Interviewer: The target is a corrinoid adenosyltransferase from Spirochaetota, an enzyme family that makes the coenzyme form of vitamin B12. Its sequence, possibly one domain of the protein:
MDFDMVTTKGGDGGKSALYSGEFFSKDDIHFRVLGDIDELNSWLGVTRQARQLDGKAGLPASMTQQLHDVQQLLYRLMSVVATLPSNVAVYATLKPLLETDVIELEHYQRAWLGATPIEARFVIPGEVNLASAQLDYARALARRCERSLVDFIRQVGGAQSNATDLYVGQKYLNRLSDYLFVLARHTEL
The binder is a 63-residue minibinder, which starts as:
SLDILEELAKIDFDADEYEAILEKMVEFFQENGSSFSEEEKERFYDNFLQMILKFIRKVLDEQ

Predicted structure:
């Protein structure tokens, strides 16, 4: 394939190319999902760098590492969304998303929940500390990512050869919001 | 070789160049992947993902 044959002018006419060279409008669900996940990952990076306001240490090291593992999984989900299944050779070369990835996240959540008394009372994000506010925001972003991915699957994915990876990704995002909720409550202790 | 793939990850390409590189990386994996150790597979997957993410970033920046 010649480089010149696939060259596009970015932004022209309100359309953008995806990996397989196909053109989509800028408001296409592919770009919404990719943008939402990118935003969540960016904020998780901010959250991993969290500092307590009174000079106390940031997040526990194991929590920081788990958030980094989450970011890596979410980047793999982005690669699934961005790689049209019609590009069979490239799609087959992606590292698959596995149910064991979801199980691992559920395991992390259960461990943190076991150490976290959760009260029924609603607390405004930011009332307790910066770290929990950052995690509560990450939770909201994860919930938006899940909605965008559900819309994506309904519009373009569900009966395609990528359906298994997409459903694993959807389940992962669903679990991620619960995991982030528990983390936020843990950091308030 | 995998070392060459890691050097490619340091270069910033145009969007169409990433597509061509990804195709060549697929060919490389098809020819060599069955003989990779688990560590070599992970190195390949990391570099393949890196290239896809750089492509996505280029596409998203054009929005």
């Amino acid at each position: 394939m010649d480089f010149d044959m696939v060259t596009t002018k970015g932004g022209d006419g309100g359309k953008s190319a995806l990996y397989s060279g196909e053109f989509f409008s800028k408001d296409d669900i592919h770009f919404r999902v990719l943008g939402d996940i990118d935003e969540l990952n960016s904020w998780l990076g901010v959250t991993r760098q969290a500092r307590q306001l009174d000079g106390k240490a940031g997040l526990p090291a194991s929590m920081t590492q788990q958030l980094h593992d989450v970011q890596q999984l979410l980047y793999r989900l982005m690669s699934v969304v961005a790689t049209l299944p019609s590009n069979v050779a490239v799609y087959a070369t992606l590292k698959p998303l596995l149910e064991t990835d979801v199980i691992e996240l559920e395991h992390y959540q259960r461990a943190w929940l076991g150490a976290t008394p959760i009260e029924a009372r609603f607390v405004i994000p930011g009332e307790v500390n910066l770290a929990s506010a950052q995690l509560d925001y990450a939770r909201a972003l994860a919930r938006r990512c899940e909605r965008s991915l559900v819309d994506f699957i309904r519009q373009v994915g569900g009966a395609q050869s990528n359906a298994t990876d997409l459903y694993v990704g959807q389940k992962y995002l669903n679990r991620l919001s619960d995991y982030l909720f528990v983390l936020a409550r843990h950091t308030e202790l | 070789s995998l070392d060459i793939l890691e050097e490619l990850a340091k270069i910033d390409f145009d969007a169409d160049e990433y597509e061509a590189i990804l195709e060549k990386m697929v060919e490389f994996f098809q020819e060599n992947g069955s003989s990779f150790s688990e560590e070599e597979k992970e190195r390949f997957y990391d570099n393949f993902l890196q290239m896809i993410l750089k492509f996505i970033r280029k596409v998203l920046d054009e929005q």
Where does it sit?

Designer: Mostly on target helices, through its own helices 2 and 3. Binder Ile56 and Leu60 fill a greasy patch around the target's Leu34, Met78 and Ala82. Leu49 and Leu53 lie on Tyr75, while Val26, Phe29 and Phe48 cover Val90 and Thr93. Phe55 meets Leu18 and Tyr19, and Glu42 forms a salt bridge with Lys95. Every structure and every binding effect here is computed, not measured.

Interviewer: The first mutant is p.Glu23Asp/p.Tyr45Lys/p.Phe55Tyr. What do the old residues do?

Designer: Glu23 grazes the target's Tyr19, Tyr45 lies against Lys95, and Phe55 covers Leu18 and Tyr19. The mutant is predicted to diminish binding strongly, so the starting design remains the current lead. The model can't place this binder reliably, so there are no new contacts to read, and nothing shows which substitution is responsible.

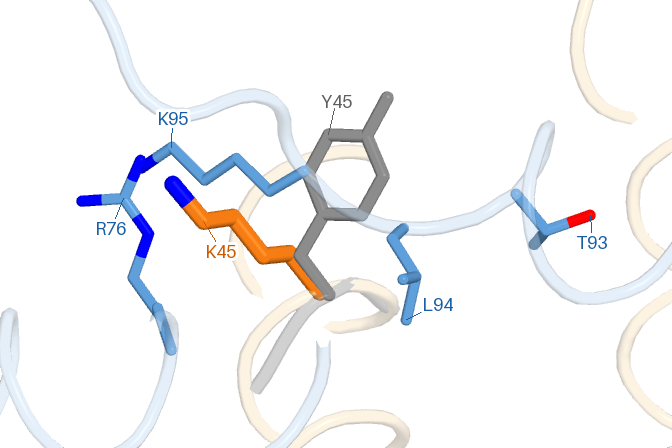
p.Tyr45Lys, with the old side chain gray, the new one orange and target residues Arg76, Thr93, Leu94 and Lys95 blue; the mutant is laid onto the earlier design's pose. These views use one predicted model apiece and draw its polar contacts as dashes; the discussion ignores those that don't recur across predictions.

Interviewer: Next, p.Ile11Gln/p.Asn47Ala/p.Leu49Asp?

Designer: Ile11 and Asn47 have no steady contact with the target. Leu49 rests on the target's Tyr75 and Arg76. This is a poorer predicted binder, and the lead stays. Asp49 now hydrogen-bonds to the target's Ser79 instead. Elsewhere, binder Arg57 gains a salt bridge with Asp38, yet that doesn't rescue the mutant. A likely reason is that a charged side chain replaces a greasy one beside Tyr75, though the three changes aren't separated.

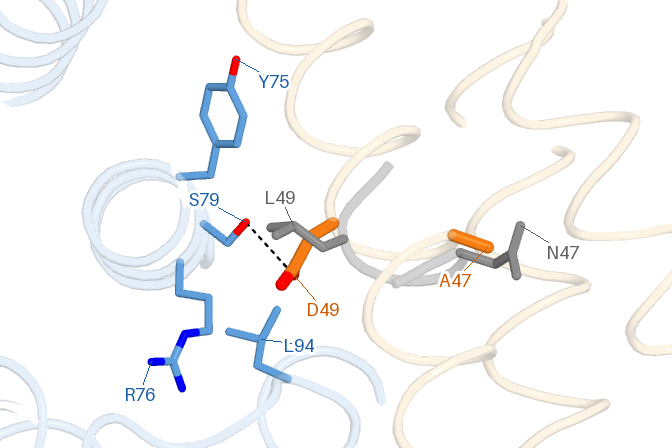
p.Leu49Asp and p.Asn47Ala near target residues Tyr75, Arg76, Ser79 and Leu94.

Interviewer: And p.Asp16Glu/p.Glu19Leu/p.Tyr45Trp?

Designer: Asp16 lightly touches the target's Phe3 and Val6, Glu19 sits against Tyr19, and Tyr45 against Lys95. Computed binding goes down sharply, and the lead is unchanged. Again the binder has no dependable placement. The earlier contacts don't explain so large a drop, since Trp45 is still a big aromatic residue.

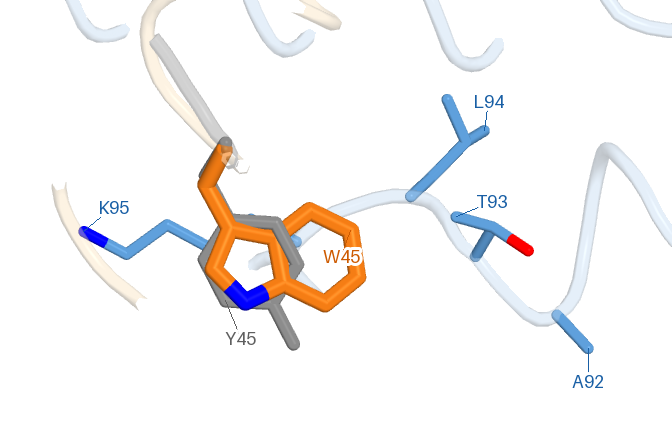
p.Tyr45Trp beside target residues Ala92, Thr93, Leu94 and Lys95, with the mutant laid onto the earlier design's pose.

Interviewer: What about p.Ala15Ile/p.Leu53Val/p.Phe55Tyr?

Designer: Ala15 has no steady target contact. Leu53 lies on the target's Tyr75, and Phe55 on Leu18 and Tyr19. Predicted affinity is higher, and this mutant becomes the current lead. Val53 keeps Tyr75, while Tyr55 keeps Leu18 but lets go of Tyr19. The pose shifts, and binder Arg57 now pairs with the target's Asp38 and hydrogen-bonds to Tyr75. That opposite-charge pairing may help, but no single substitution can claim the gain.

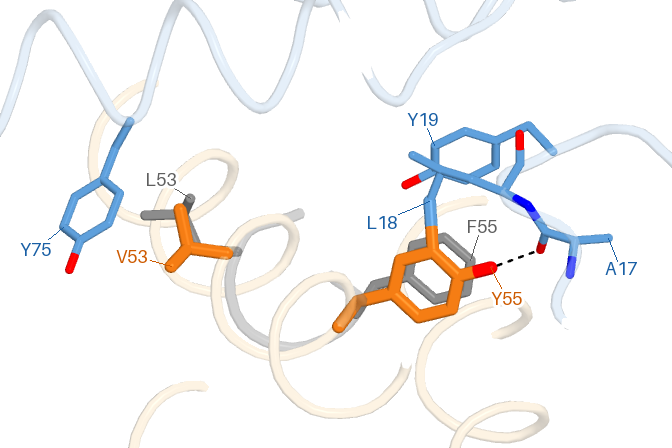
p.Phe55Tyr and p.Leu53Val near target residues Ala17, Leu18, Tyr19 and Tyr75.

Interviewer: On that lead, p.Val26Ile/p.Val53Ile/p.Gln63Arg?

Designer: Val26 touches the target's Ala89, Val90 and Thr93, Val53 touches Tyr75, and Gln63 touches Phe31. The mutant is predicted to be deleterious, and the lead holds. Oddly, the new side chains keep all those contacts, and Ile53 adds Met78. The pose moves, but the contacts don't account for the loss.

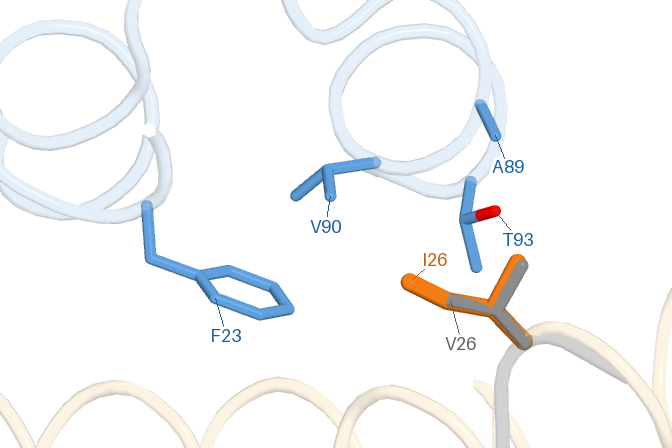
p.Val26Ile near target residues Phe23, Ala89, Val90 and Thr93, with the old binder laid onto the new pose.

Interviewer: Then p.Glu19Ile/p.Leu22Val/p.Leu60Ala?

Designer: In this lead, Glu19 and Leu22 have no steady target contact, whereas Leu60 covers the target's Phe31 and Leu34. The mutant is a much poorer predicted binder, so it is dropped. Its placement is too uncertain to give new contacts. Shrinking Leu60 probably costs greasy contact, but the trio doesn't isolate it.

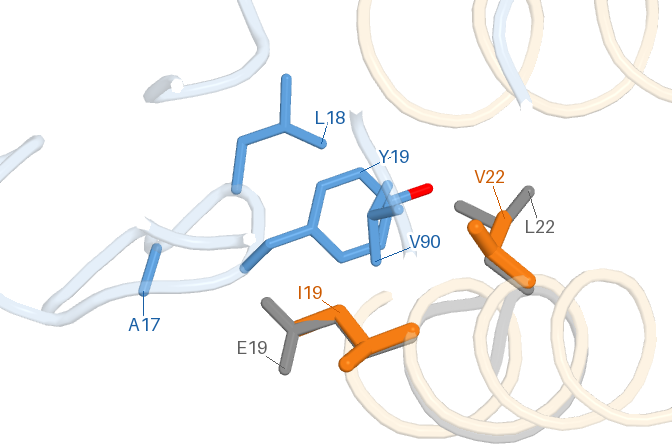
p.Glu19Ile and p.Leu22Val near target residues Ala17, Leu18, Tyr19 and Val90, with the mutant laid onto the earlier design's pose.

Interviewer: How does p.Val26Ala/p.Leu49Met/p.Leu60His fare?

Designer: Val26 covers the target's Ala89, Val90 and Thr93, Leu49 covers Tyr75 and Arg76, and Leu60 covers Phe31 and Leu34. Computed binding falls a long way, and the lead stays put. Ala26 loses Thr93, Met49 adds Ser79, and His60 has no steady contact at all. The likeliest cost is polar His60 in a greasy spot, with the smaller Ala26 perhaps adding to it.

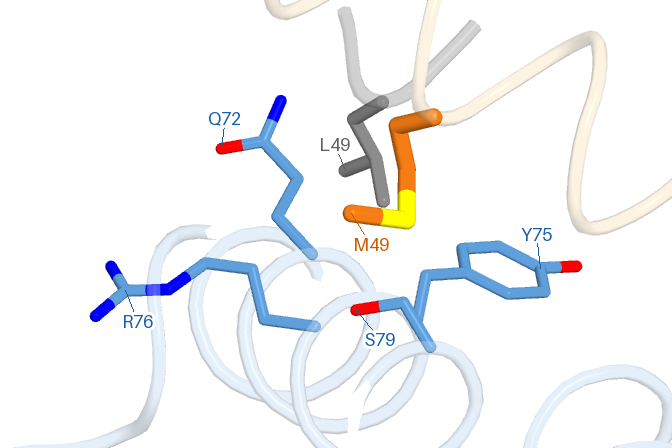
p.Leu49Met beside target residues Gln72, Tyr75, Arg76 and Ser79.

Interviewer: And p.Ala20Val/p.Tyr45Lys/p.Gln63His?

Designer: Ala20 has no steady contact, Tyr45 lies on the target's Lys95, and Gln63 on Phe31. This one is predicted to boost binding, and it takes over as the current lead. Lys45 hydrogen-bonds to the backbone of the target's Ala92 and touches Thr93 and Lys95. His63 hydrogen-bonds to the backbone of Phe24 and lies against Phe24 and Phe31. Val20 only grazes Met5 and Thr8. In the shifted pose, binder Asp46 also pairs with Lys95. The added polar contacts plausibly help, though the credit is shared.

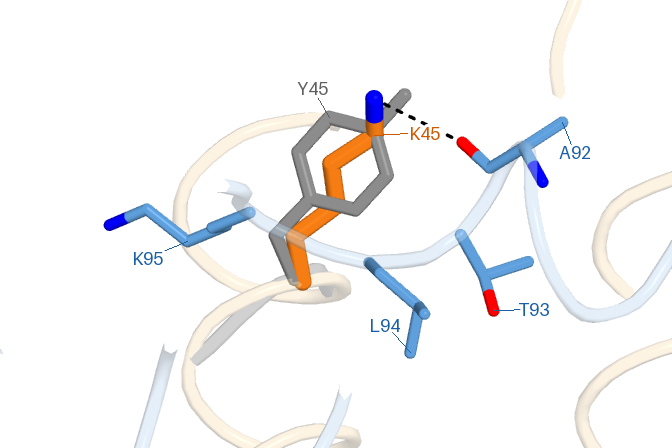
p.Tyr45Lys near target residues Ala92, Thr93, Leu94 and Lys95, with the old binder laid onto the new pose.

Interviewer: Now p.Phe13His/p.Asp16Glu/p.Val59Ala?

Designer: Phe13 and Asp16 have no steady contact, while Val59 sits on the target's Phe31. The mutant is predicted to be neutral, so the lead is kept. His13 and Glu16 still touch nothing steadily, and Ala59 moves its contact to Phe24. Apparently this edge can spare some bulk.

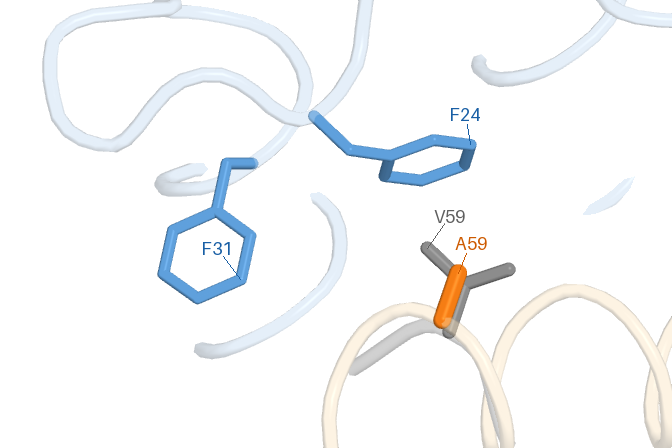
p.Val59Ala near target residues Phe24 and Phe31.

Interviewer: What of p.Glu19Gly/p.Ile52Leu/p.Val59Ala?

Designer: In this lead, Glu19 hydrogen-bonds to the backbone of the target's Ser20, Ile52 touches Leu18, and Val59 touches Phe31. Predicted affinity is about unchanged, and the lead isn't replaced. Gly19 has no steady contact, Leu52 swaps Leu18 for Ser79, and Ala59 only brushes Phe24 and Phe31. Binder Leu22 and Tyr55 both pick up Phe23, which may offset the losses.

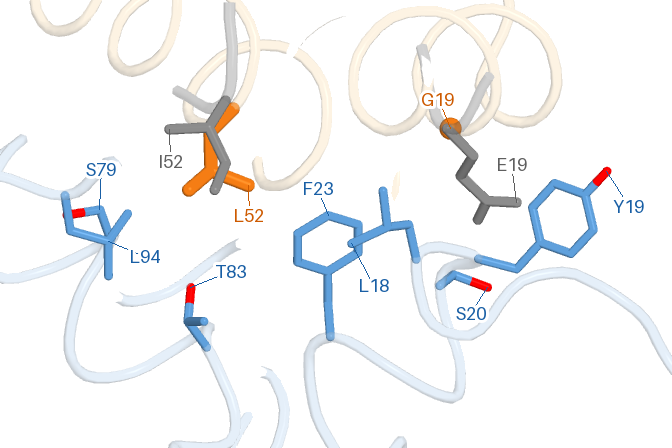
p.Ile52Leu and p.Glu19Gly near target residues Leu18, Tyr19, Ser20, Phe23, Ser79, Thr83 and Leu94.

Interviewer: And p.Ser1Met/p.Asp16Glu/p.Ile52Leu?

Designer: Ser1 and Asp16 lack steady contacts, and Ile52 lies on the target's Leu18. Computed binding barely moves, so the lead remains. Met1 and Glu16 stay out of steady contact, and Leu52 again turns to Ser79. Leucine and isoleucine are equally greasy and alike in size, which fits the flat result.

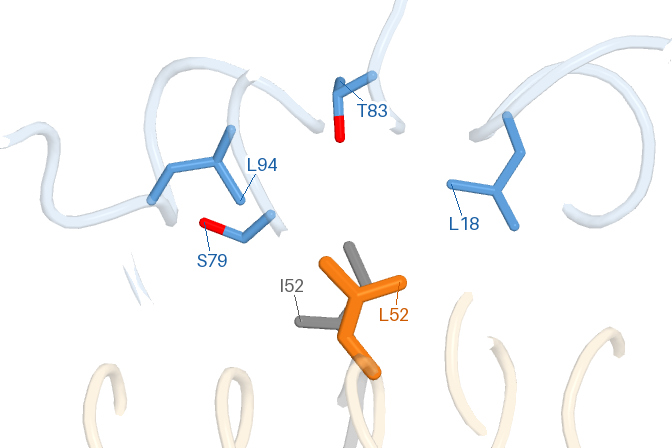
p.Ile52Leu near target residues Leu18, Ser79, Thr83 and Leu94.

Interviewer: Then p.Ile4Met/p.Glu19Thr/p.Ile56Lys?

Designer: Ile4 has no steady contact, Glu19 hydrogen-bonds to the backbone of the target's Ser20, and Ile56 is surrounded by Leu34, Met78 and Ala82. The mutant is predicted to be strongly deleterious, and the lead stands. No trustworthy pose emerges. A charged lysine among those greasy residues is the probable problem, though it isn't tested alone.

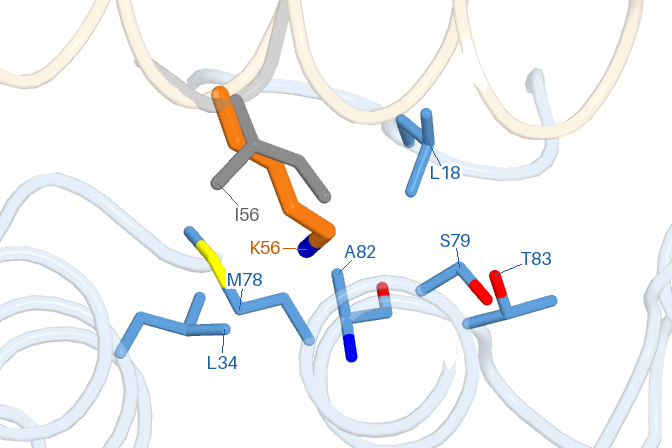
p.Ile56Lys near target residues Leu18, Leu34, Met78, Ser79, Ala82 and Thr83, with the mutant laid onto the earlier design's pose.

Interviewer: What does p.Val53Leu/p.Ile56Tyr/p.His63Ile do?

Designer: Val53 lies on the target's Tyr75, and Ile56 on Leu34, Met78 and Ala82. His63 touches Phe24 and Phe31 and hydrogen-bonds to the Phe24 backbone. Binding is predicted to drop severely, so the lead doesn't change. The model again gives no reliable placement. Tyr56 may be too large and polar for its spot, and Ile63 can't make histidine's side-chain hydrogen bond, but the two effects can't be separated.

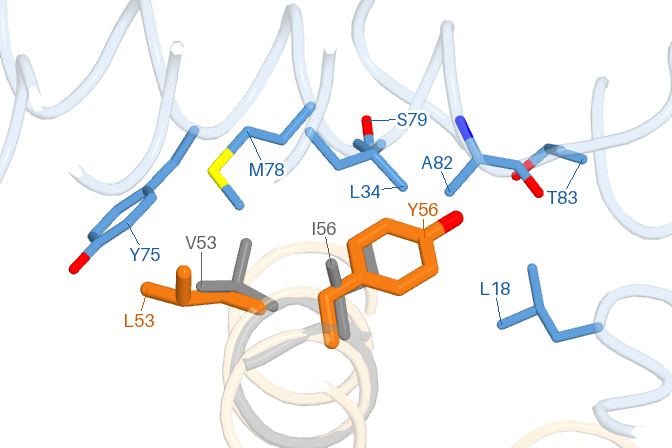
p.Ile56Tyr and p.Val53Leu near target residues Leu18, Leu34, Tyr75, Met78, Ser79, Ala82 and Thr83, with the mutant laid onto the earlier design's pose.

Interviewer: And p.Leu5Phe/p.Glu42Gln/p.Leu49Met?

Designer: Leu5 brushes the target's Met1, Glu42 forms a salt bridge with Lys95, and Leu49 covers Tyr75 and Arg76. Predicted affinity is lower, and the lead is retained. Phe5 makes firmer contact with Met1, Gln42 keeps only a hydrogen bond to Lys95, and Met49 loses Tyr75. Giving up the negative charge opposite Lys95 probably hurts, perhaps along with the lost Tyr75 contact.

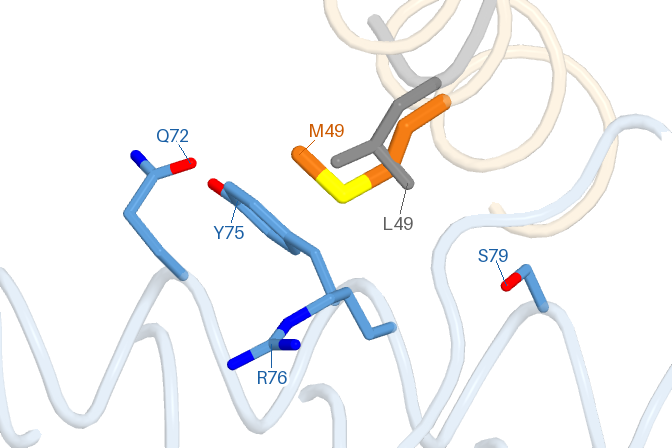
p.Leu49Met near target residues Gln72, Tyr75, Arg76 and Ser79.

Interviewer: How about p.Ser1Met/p.Ile4Glu/p.Phe28Tyr?

Designer: None of the three old residues has a steady target contact. The mutant is predicted to be neutral, and the lead carries on. Glu4 hydrogen-bonds to the backbone of the target's Met1, which Met1 and Tyr28 of the binder also graze. These light contacts at the target's chain end seem to add little.

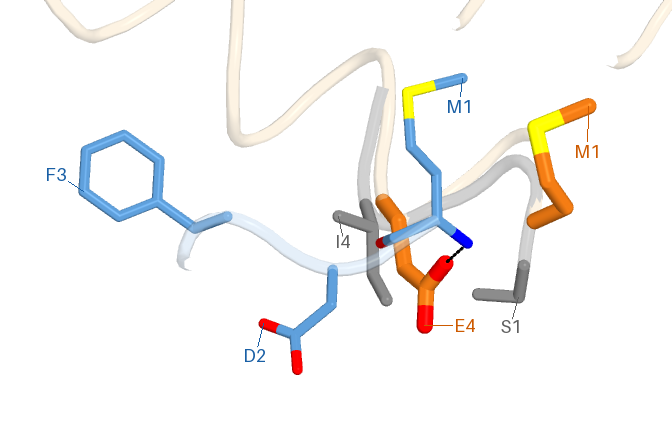
p.Ile4Glu and p.Ser1Met near target residues Met1, Asp2 and Phe3.

Interviewer: Next, p.Gln30Tyr/p.Val59Trp/p.His63Trp?

Designer: Gln30 touches the target's Ala89, and Val59 touches Phe31. His63 contacts Phe24 and Phe31 and hydrogen-bonds to the Phe24 backbone. It is a poorer predicted binder, and the lead survives. Tyr30 loses its steady contact, Trp59 reaches Phe24 and Phe31, and Trp63 touches Lys26 and Phe31 without the backbone hydrogen bond. More aromatic surface evidently doesn't make up for what is lost.

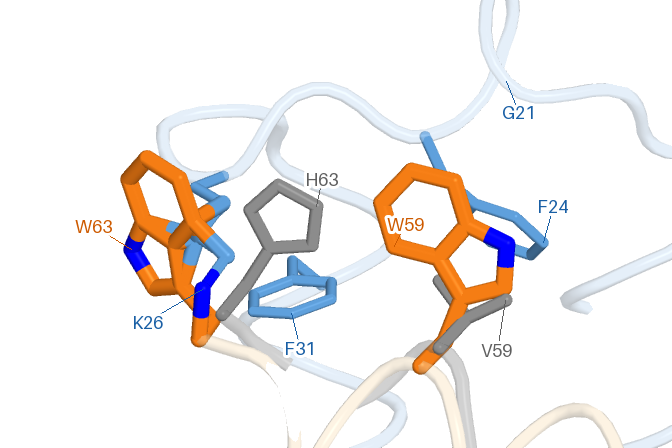
p.His63Trp and p.Val59Trp near target residues Gly21, Phe24, Lys26 and Phe31.

Interviewer: And p.Glu19Lys/p.Ile52Val/p.Tyr55Ile?

Designer: Glu19 hydrogen-bonds to the backbone of the target's Ser20, and Ile52 lies on Leu18. Tyr55 touches Leu18 and hydrogen-bonds to its backbone. Computed binding goes down, so the lead stays in place. Lys19 moves to Tyr19 and Phe23, Val52 to Ser79, and Ile55 to Phe24. Binder Lys45 also loses its hydrogen bond to Ala92. Ile55 can't replace tyrosine's side-chain hydrogen bond, a plausible part of the cost.

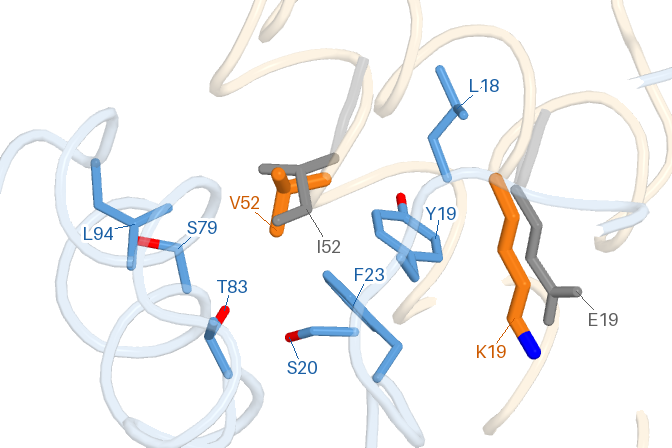
p.Glu19Lys and p.Ile52Val near target residues Leu18, Tyr19, Ser20, Phe23, Ser79, Thr83 and Leu94.

Interviewer: What about p.Ile4Met/p.Phe29Tyr/p.Lys45Pro?

Designer: Ile4 has no steady contact, and Phe29 lies on the target's Thr93. Lys45 touches Thr93 and Lys95 and hydrogen-bonds to the Ala92 backbone. Binding is predicted to diminish greatly, and the lead is untouched. Met4 grazes Met1, Tyr29 keeps Thr93, and Pro45 merely skims Lys95. The Glu42 salt bridge with Lys95 goes too. Proline often disrupts helices and has no polar side chain, so it is the likely culprit.

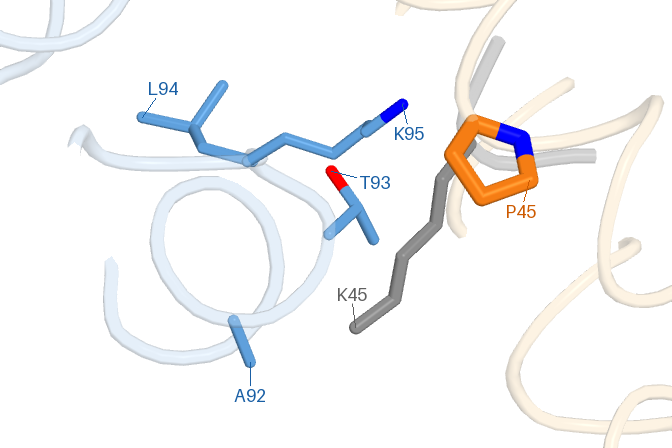
p.Lys45Pro near target residues Ala92, Thr93, Leu94 and Lys95.

Interviewer: So which design finishes on top?

Designer: The one carrying p.Ala15Ile/p.Ala20Val/p.Tyr45Lys/p.Leu53Val/p.Phe55Tyr/p.Gln63His, a better predicted binder than the starting design:
SLDILEELAKIDFDIDEYEVILEKMVEFFQENGSSFSEEEKERFKDNFLQMIVKYIRKVLDEH

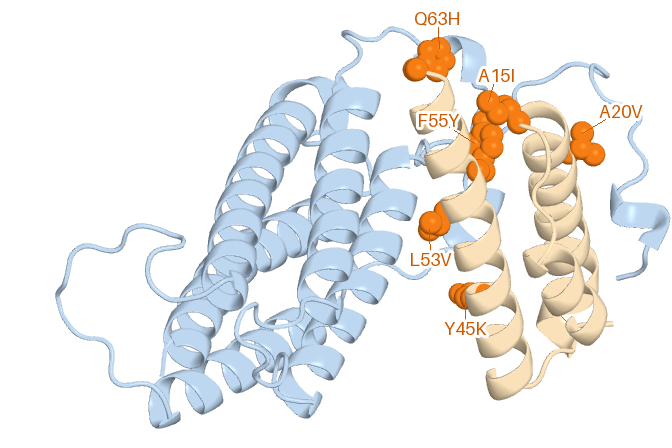
The whole final complex, with the target pale blue, the binder pale orange and the side chains that differ from the start shown as orange spheres.

Interviewer: What does this target want from a binder?

Designer: The predictions favor a greasy core on helix 3. Ile56 belongs among the target's Leu34, Met78 and Ala82, and Leu60 against Phe31 and Leu34. Both mutants that change Ile56, and both that change Leu60, fall badly, always in company. Leucine also looks best at 49, beside Tyr75 and Arg76, since aspartate and methionine appear only in losing mutants. Valine at 26 suits Ala89 and Val90, with the same caveat.

Around that core, matched polar groups are favored. Glu42 and Asp46 face the positive Lys95, and Arg57 faces the negative Asp38. Lys45, Tyr55 and His63 reach the backbones of Ala92, Leu18 and Phe24. Lys45 and Tyr55 also appear together in the failed first mutant, so their value seems to depend on the surrounding sequence.

Some positions are forgiving: 52 accepts leucine, 59 accepts alanine, and 19 accepts glycine, at least in the combinations tried. What to avoid is charge or polarity in the greasy core, proline at 45, and the assumption that more bulk or more contacts means better predicted binding.